Engineer: Which surface of the target does the binder cover?

Analyst: An arginine-rich patch made of a short stretch of helix, neighbouring strands and a loop. The target is a SWIM-type domain-containing protein from Rubrobacteraceae, possibly just one domain of it, and the binder is a nanobody. Nothing here is measured: the structures are predicted, and each substitution's effect is inferred from how a model rates the interface.

Engineer: The target sequence is MSKGSVARRACRGLALWRRLGAEIRTTPAGGLSVPSCSRPGRSYRVSLAGEGRCGCADWRRRKEPCKHVYAALVWAAKRRVALRIAESERVAA

The starting nanobody, numbered sequentially rather than by an antibody scheme, is EVQLVESGGGLVEAGGSLRLSCVASGLTDGIQGMAWFRQVPGQEREFVSHIYWRSGITYYADSVKGRFTISRDNAKNAMYLQMNELKPDDTAVYYCAASDAYYDDDDGDNVYHFWGQGTQVTVSS

The two are predicted to dock like this:
């Protein structure tokens, strides 16, 4: 796995998150719904277990994190930060 | 179950305008986006426009860019299509469709899981 390939997908994942991150959500069946950037209406189910899984063609071919997995990782990191801030504010009460 | 009901179709002269509405009801919390498609008898359905429900980000088919505007009103569970500069080639049955983030089949060809019954738009020359 090349550093350039990882960096490109991580950058594309961040860009996807910035554009469509509001559409990322947990699902009742588990995992996350992450929208496709090229096909309106299409979403992929992403699991962050292990190194991450996605139903997209890139992940199916390589079995390594795709831009959708990276977008989900950004989403999860931002949510964890927000939750820690909210907890800190409740404790200060 | 989501139910979609279209309205606002009709007969209009070329160059005129129509506004279509679609109201969603039922279990709507899984809706990720809504779209308009159109179909002429004997042809496949054609994508017209899509709007993401949370962000409001929009997409348009090239044939309607600059003439059609999709919008939504989350409080009313409603989506609209403003159609300006209508041409005879816009004549079709227009369908409202919704995609659901909770849908389990991520393999599917059919990314829009709920459909209305359609409203006829006829543009006369």
């Amino acid at each position: 796995m090349s550093k350039g390939s990882v960096a490109r997908r991580a950058c594309r994942g961040l860009a996807l998150w910035r554009r469509l991150g509001a559409e990322i959500r947990t699902t009742p069946a588990g995992g996350l719904s992450v929208p496709s950037c090229s096909r309106p209406g299409r979403s992929y189910r992403v699991s962050l277990a292990g190194e991450g899984r996605c139903g997209c063609a890139d992940w199916r071919r390589r079995k390594e994190p795709c831009k959708h997995v990276y977008a989900a990782l950004v989403w999860a990191a931002k949510r964890r930060v927000a939750l820690r801030i909210a907890e800190s504010e409740r404790v200060a009460a | 179950e989501v139910q979609l009901v279209e309205s606002g179709g009709g007969l209009v002269e070329a160059g005129g305008s129509l506004r279509l509405s679609c109201v969603a009801s039922g279990l709507t919390d899984g809706i990720q986006g809504m779209a308009w498609f159109r179909q002429v008898p004997g042809q496949e359905r054609e994508f017209v426009s899509h709007i993401y429900w949370r962000s409001g980000i929009t997409y348009y088919a090239d044939s309607v860019k600059g003439r059609f505007t999709i919008s939504r009103d989350n409080a009313k569970n409603a989506m609209y299509l403003q159609m300006n500069e209508l041409k005879p080639d816009d004549t079709a049955v227009y369908y409202c469709a919704a995609s659901d983030a909770y849908y389990d089949d991520d393999d599917g060809d059919n990314v829009y899981h709920f459909w209305g019954q359609g409203t006829q738009v006829t543009v006369s020359s």

What does Q32→N + Y103→R do to this binder?

Analyst: In CDR1, Q32 hydrogen-bonds to target S43 and the backbone of target E23, while Y103 in CDR3 grazes target R45. Predicted affinity increases, so this becomes the parent sequence, the basis for comparison. N32 keeps only the S43 bond and R103 has no lasting partner, but binder Y52 and A101 gain hydrogen bonds to target G41 and S33. The loops may settle better, though neither substitution can be credited alone.

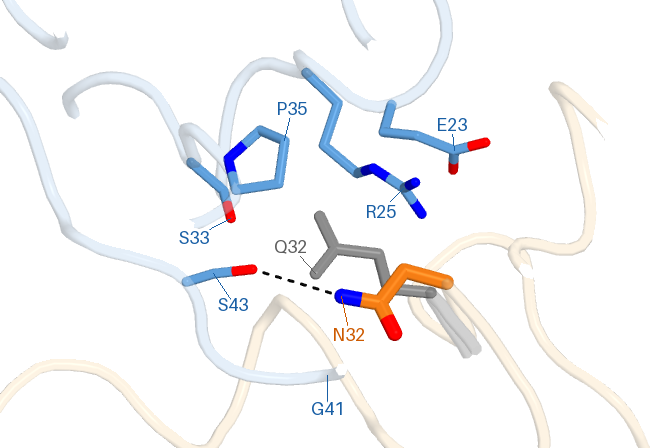
Q32→N near target E23, R25 and S43, with the old side chain gray, the new one orange and target residues blue. These views use one predicted model apiece and draw its polar contacts as dashes; the text follows the consensus of the predictions, so the two can differ.

Engineer: What about Y59→P + Y112→D?

Analyst: Both tyrosines meet target P40: Y59 in CDR2 rests against it, and Y112 in CDR3 hydrogen-bonds to its backbone. Predicted binding is far weaker. The model cannot place the binder reliably, perhaps because two supports for that loop disappear together.

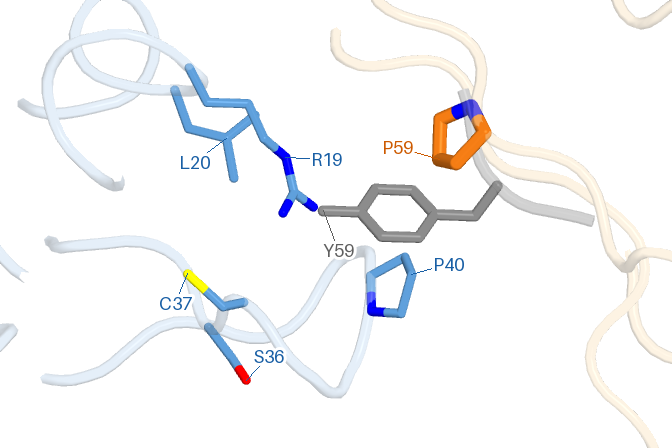
Y59→P beside target R19, C37 and P40.

Engineer: And Y52→I + Y59→G?

Analyst: Y52 in CDR2 touches target L20, E23 and G41 and bonds to the G41 backbone, while Y59 covers P40. This variant is much less likely to bind, by the model. No trustworthy pose emerges; the smaller residues probably cannot replace two rings bridging helix and loop.

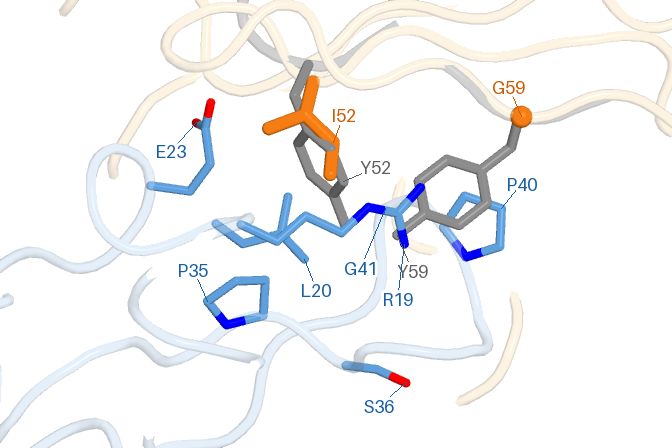
Y52→I + Y59→G laid onto the earlier design's pose, near target L20, E23, P40 and G41.

Engineer: How does I57→D + D104→N fare?

Analyst: I57 in CDR2 lies against R19 and L20 of the target helix, and D104 in CDR3 has no regular partner. Predicted affinity decreases sharply, although D57 forms a salt bridge with R19 and N104 bonds to target S43. Placing a carboxylate against leucine may cost more than the salt bridge repays.

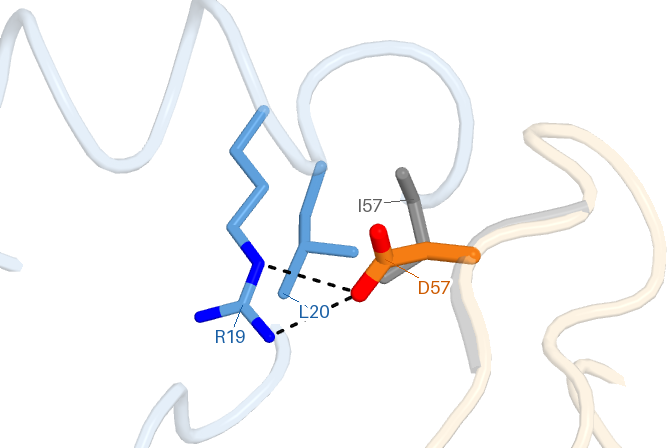
I57→D against target R19 and L20.

Engineer: What happens with R54→L + I57→Q?

Analyst: R54 in CDR2 bonds to the backbone of target A22 and to E23, and lies along R25 despite their like charges. I57 covers R19 and L20. The trial gives much weaker predicted binding. L54 removes the charge conflict but loses the A22 bond and R25 contact, while Q57 bonds to R19. Those losses, or a polar group beside L20, could be responsible.

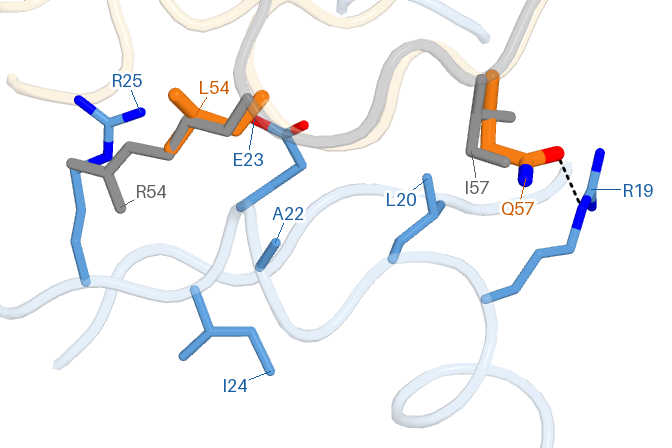
R54→L + I57→Q near target R19, L20, A22, E23 and R25.

Engineer: What does D29→T + D104→G give?

Analyst: D29 in CDR1 has a backbone hydrogen bond with target R25, and D104 remains unpartnered. Predicted affinity is about unchanged, so the parent sequence stays. T29 keeps the bond and G104 only brushes target S43, suggesting that neither aspartate side chain is essential.

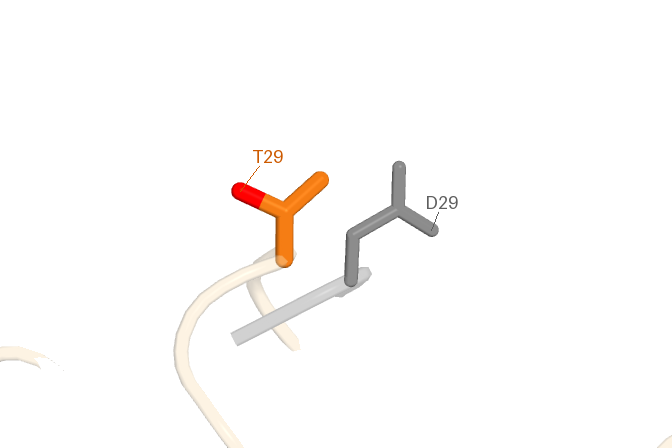
D29→T, with no target residue close enough to draw.

Engineer: And I57→V + V111→P?

Analyst: I57 touches target R19 and L20, and V111 in CDR3 sits against target G41 and R42. Predicted binding is stronger, and both substitutions enter the parent sequence. The new residues keep the same partners, and binder S55 nestles against target E23. Valine preserves the nonpolar contact and proline may stiffen CDR3, but their contributions cannot be separated.

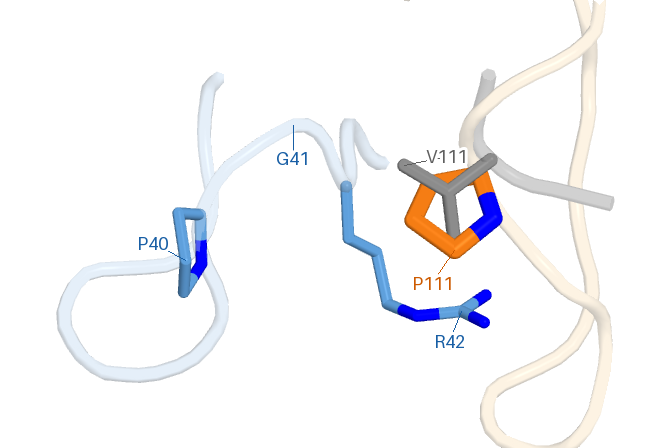
V111→P beside target P40, G41 and R42.

Engineer: What about D29→S + Y59→V?

Analyst: D29 has its R25 backbone bond. Y59 now hydrogen-bonds to target R19 and the C37 backbone, besides covering P40. Predicted affinity decreases. S29 keeps its bond, whereas V59 retains only the P40 contact, and binder Y52 lets go of target G41. Tyrosine's reach and hydroxyl are probably missed.

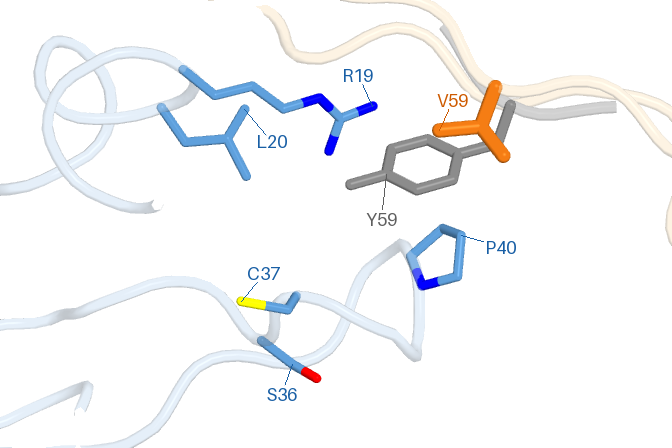
Y59→V near target R19, C37 and P40.

Engineer: How does D29→S + D104→Y compare?

Analyst: D29 bonds to target R25, and in this parent sequence D104 touches target R45. The variant is about as likely to bind, by the model, and is not kept. S29 preserves the bond, and Y104 spreads over target S33, S43, Y44 and R45 without evident benefit. Serine's apparent tolerance here points to Y59→V as the cause of the previous decrease.

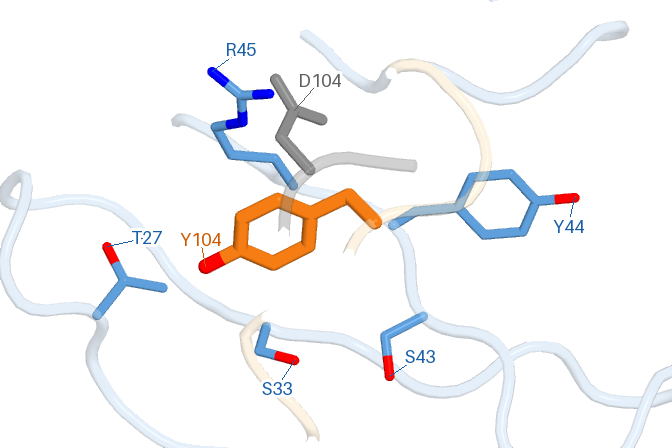
D104→Y near target S33, S43, Y44 and R45.

Engineer: What does D29→I + A101→E do?

Analyst: Both residues meet target R25, D29 through a backbone bond and A101, in CDR3, by lying against it. A101 also has a backbone bond with target S33. There is a large decrease in predicted affinity. E101 makes a salt bridge with R25, but the S33 bond goes and I29 drifts off the target. Bulkier residues may disturb the close backbone approach.

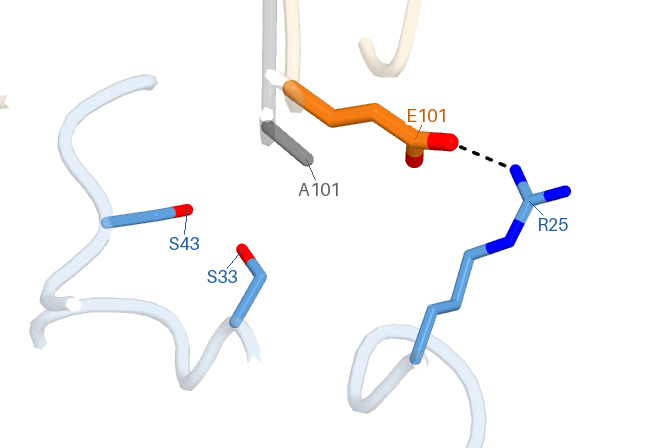
A101→E near target R25, S33 and S43.

Engineer: And V57→I + A101→P?

Analyst: V57 touches target R19 and L20, while A101 contacts R25 and S33. Predicted binding is far weaker. P101 keeps both partners, but I57 touches only L20, binder D29 loses its R25 bond, and Y52 loosens from target G41. Since earlier parent sequences carry isoleucine at 57, proline is the likelier culprit, perhaps by constraining the loop awkwardly.

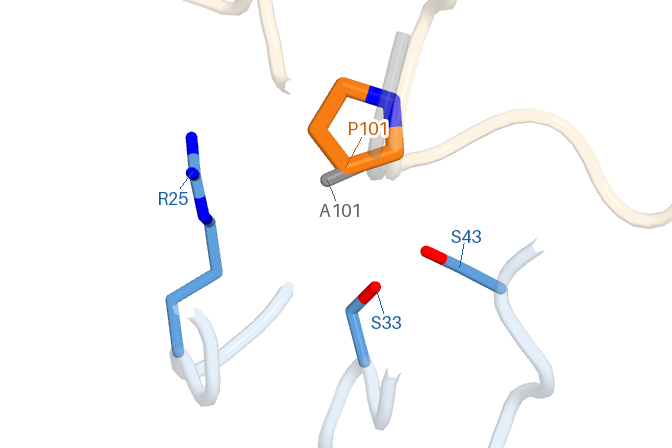
A101→P near target R25, S33 and S43.

Engineer: What happens with V57→A + P111→R?

Analyst: V57 covers R19 and L20 on the target helix, and P111 covers G41 and R42. The design is less likely to bind, by the model. A57 hardly reaches the helix, and R111 bonds to the target P40 backbone but approaches the positive R39. Lost nonpolar contact and repulsion are both plausible causes.

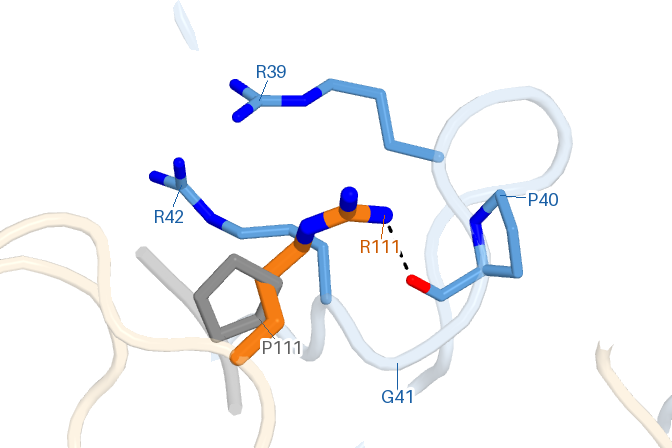
P111→R near target R39, P40, G41 and R42.

Engineer: How about Y52→K + D107→E?

Analyst: Y52 spans target L20, E23 and G41, whereas D107 in CDR3 has no consistent contact. Predicted affinity decreases greatly, and the model finds no dependable binding arrangement. The other substitution is conservative, so losing the ring probably matters most, even though lysine could in principle pair with E23.

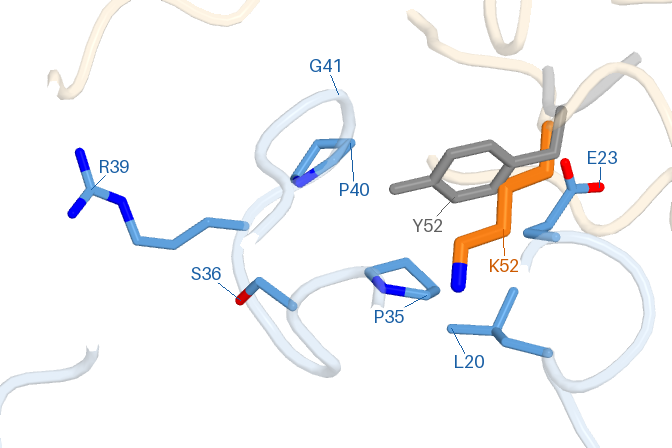
Y52→K laid onto the earlier design's pose, near target L20, E23 and G41.

Engineer: What does N32→Y + D106→N give?

Analyst: N32 hydrogen-bonds to target S43, and D106 in CDR3 skims target R42. Predicted binding is much weaker. N106 gains a backbone bond with R42, and Y32 touches target E23, R25 and S43 but lacks the hydrogen bond. Binder Y102 also loses contact with R25, possibly displaced by the new ring.

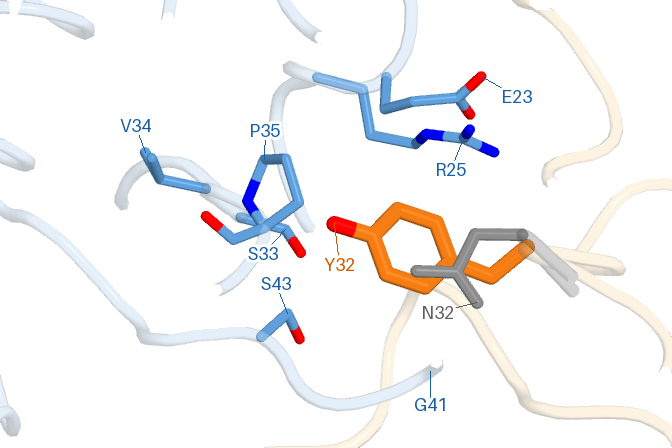
N32→Y near target E23, R25 and S43.

Engineer: And N32→Y + D107→W?

Analyst: N32 has its S43 bond, and D107 is unengaged. By the model, this variant is far less likely to bind. Y32 contacts only target R25, and W107 just brushes S43. Some new bonds appear, but binder D29 and R54 lose backbone bonds with target R25 and E23, suggesting a shifted interface.

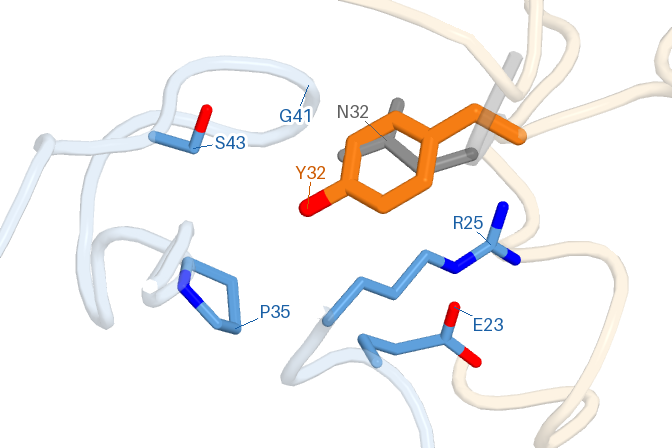
N32→Y near target R25, P35 and S43.

Engineer: What about N32→Y + P111→R?

Analyst: N32 bonds to target S43, and P111 rests on G41 and R42. Predicted affinity decreases steeply. Y32 presses against target E23, P35 and S43, R111 bonds to the P40 backbone, and binder Y52 and S99 loosen from target G41. Similar losses with three different companion substitutions suggest that tyrosine is too large at 32.

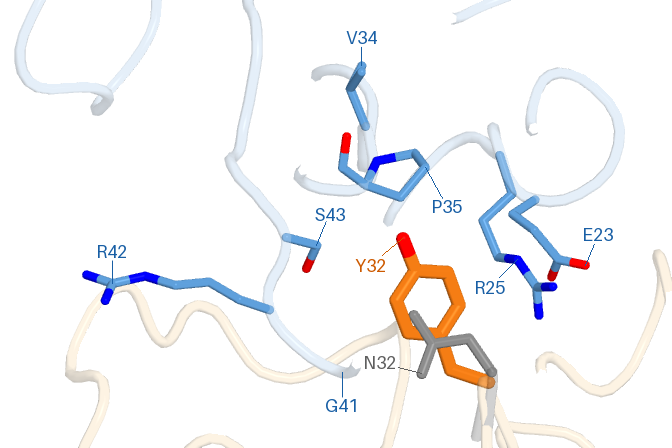
N32→Y near target E23, P35, G41 and S43.

Engineer: How does N32→H + Y102→A fare?

Analyst: N32 holds target S43, while Y102 in CDR3 lies across target R25, T27 and P28. The result is far weaker predicted binding. H32 switches to R25, A102 no longer holds the target, and binder D29 and A101 lose their backbone bonds. Crowding at 32 and the missing ring at 102 could each contribute.

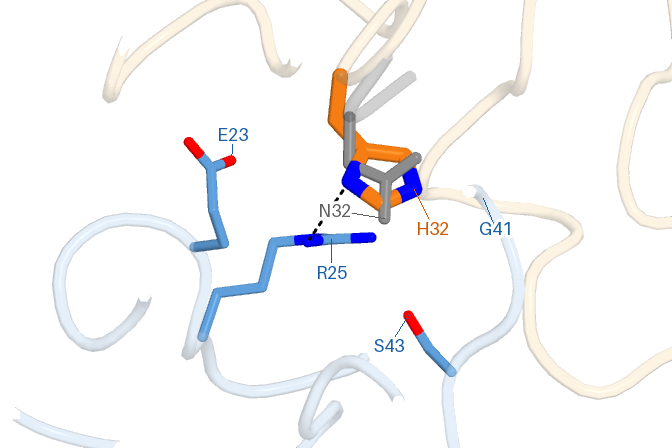
N32→H near target E23, R25 and S43.

Engineer: And H50→R + D105→E?

Analyst: H50 in CDR2 touches target P40, and D105 in CDR3 touches target R42. This design is much less likely to bind, by the model. R50 contacts P40 and G41, binder Y52 loosens from G41, and E105 leaves R42 to graze S43 and Y44. Arginine may crowd an already positive loop, though the two effects are not separated.

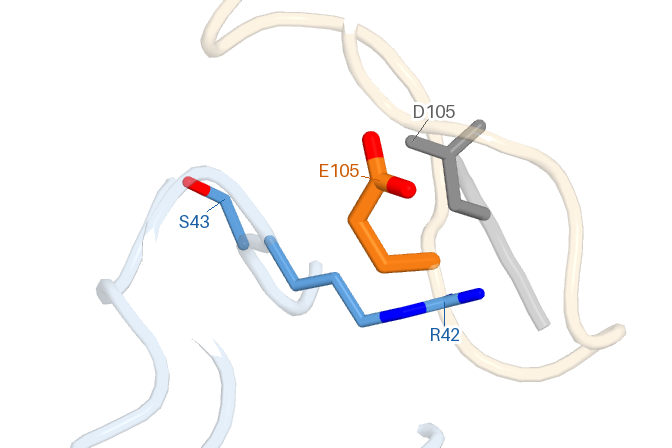
D105→E near target R42 and S43.

Engineer: Which design is best overall?

Analyst: The one carrying Q32→N + I57→V + Y103→R + V111→P. Its predicted binding is far stronger than the starting nanobody's, and the model is confident in its interface.

Its sequence is EVQLVESGGGLVEAGGSLRLSCVASGLTDGINGMAWFRQVPGQEREFVSHIYWRSGVTYYADSVKGRFTISRDNAKNAMYLQMNELKPDDTAVYYCAASDAYRDDDDGDNPYHFWGQGTQVTVSS

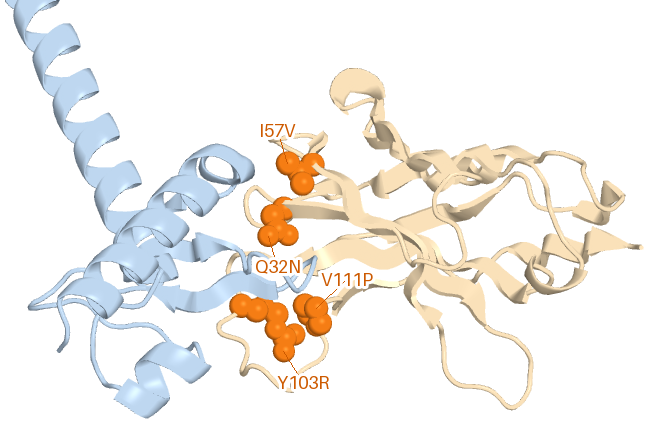
The whole final complex, with the target pale blue, the binder pale orange and side chains that differ from the start as orange spheres.

Engineer: So what does this target want from a binder?

Analyst: The predictions favor a close fit around the target's P40–R42 loop and neighbouring helix, with the caveat that every trial changes two positions. Binder Y52 and Y59 bridge those features with rings and hydrogen bonds, supported at the loop by F47, H50, P111 and Y112. Against target R19 and L20, position 57 suits a branched nonpolar residue such as valine, while binder R54 and S55 hold target A22 and E23.

On the strands, the predictions favor a small hydrogen-bonding residue at 32 for target S43, alanine at 101, and tyrosine at 102 across target R25, T27 and P28. Position 104 appears permissive, and 29 tolerates small polar residues that keep its backbone bond.

They disfavor rings at 32, replacing the CDR2 tyrosines, polar or tiny residues at 57, and arginine at 50 or 111. Although this surface is rich in arginine, new salt bridges from 57 or 101 come with much weaker predicted binding, so preserving shape and backbone hydrogen bonds appears to matter more than matching charge.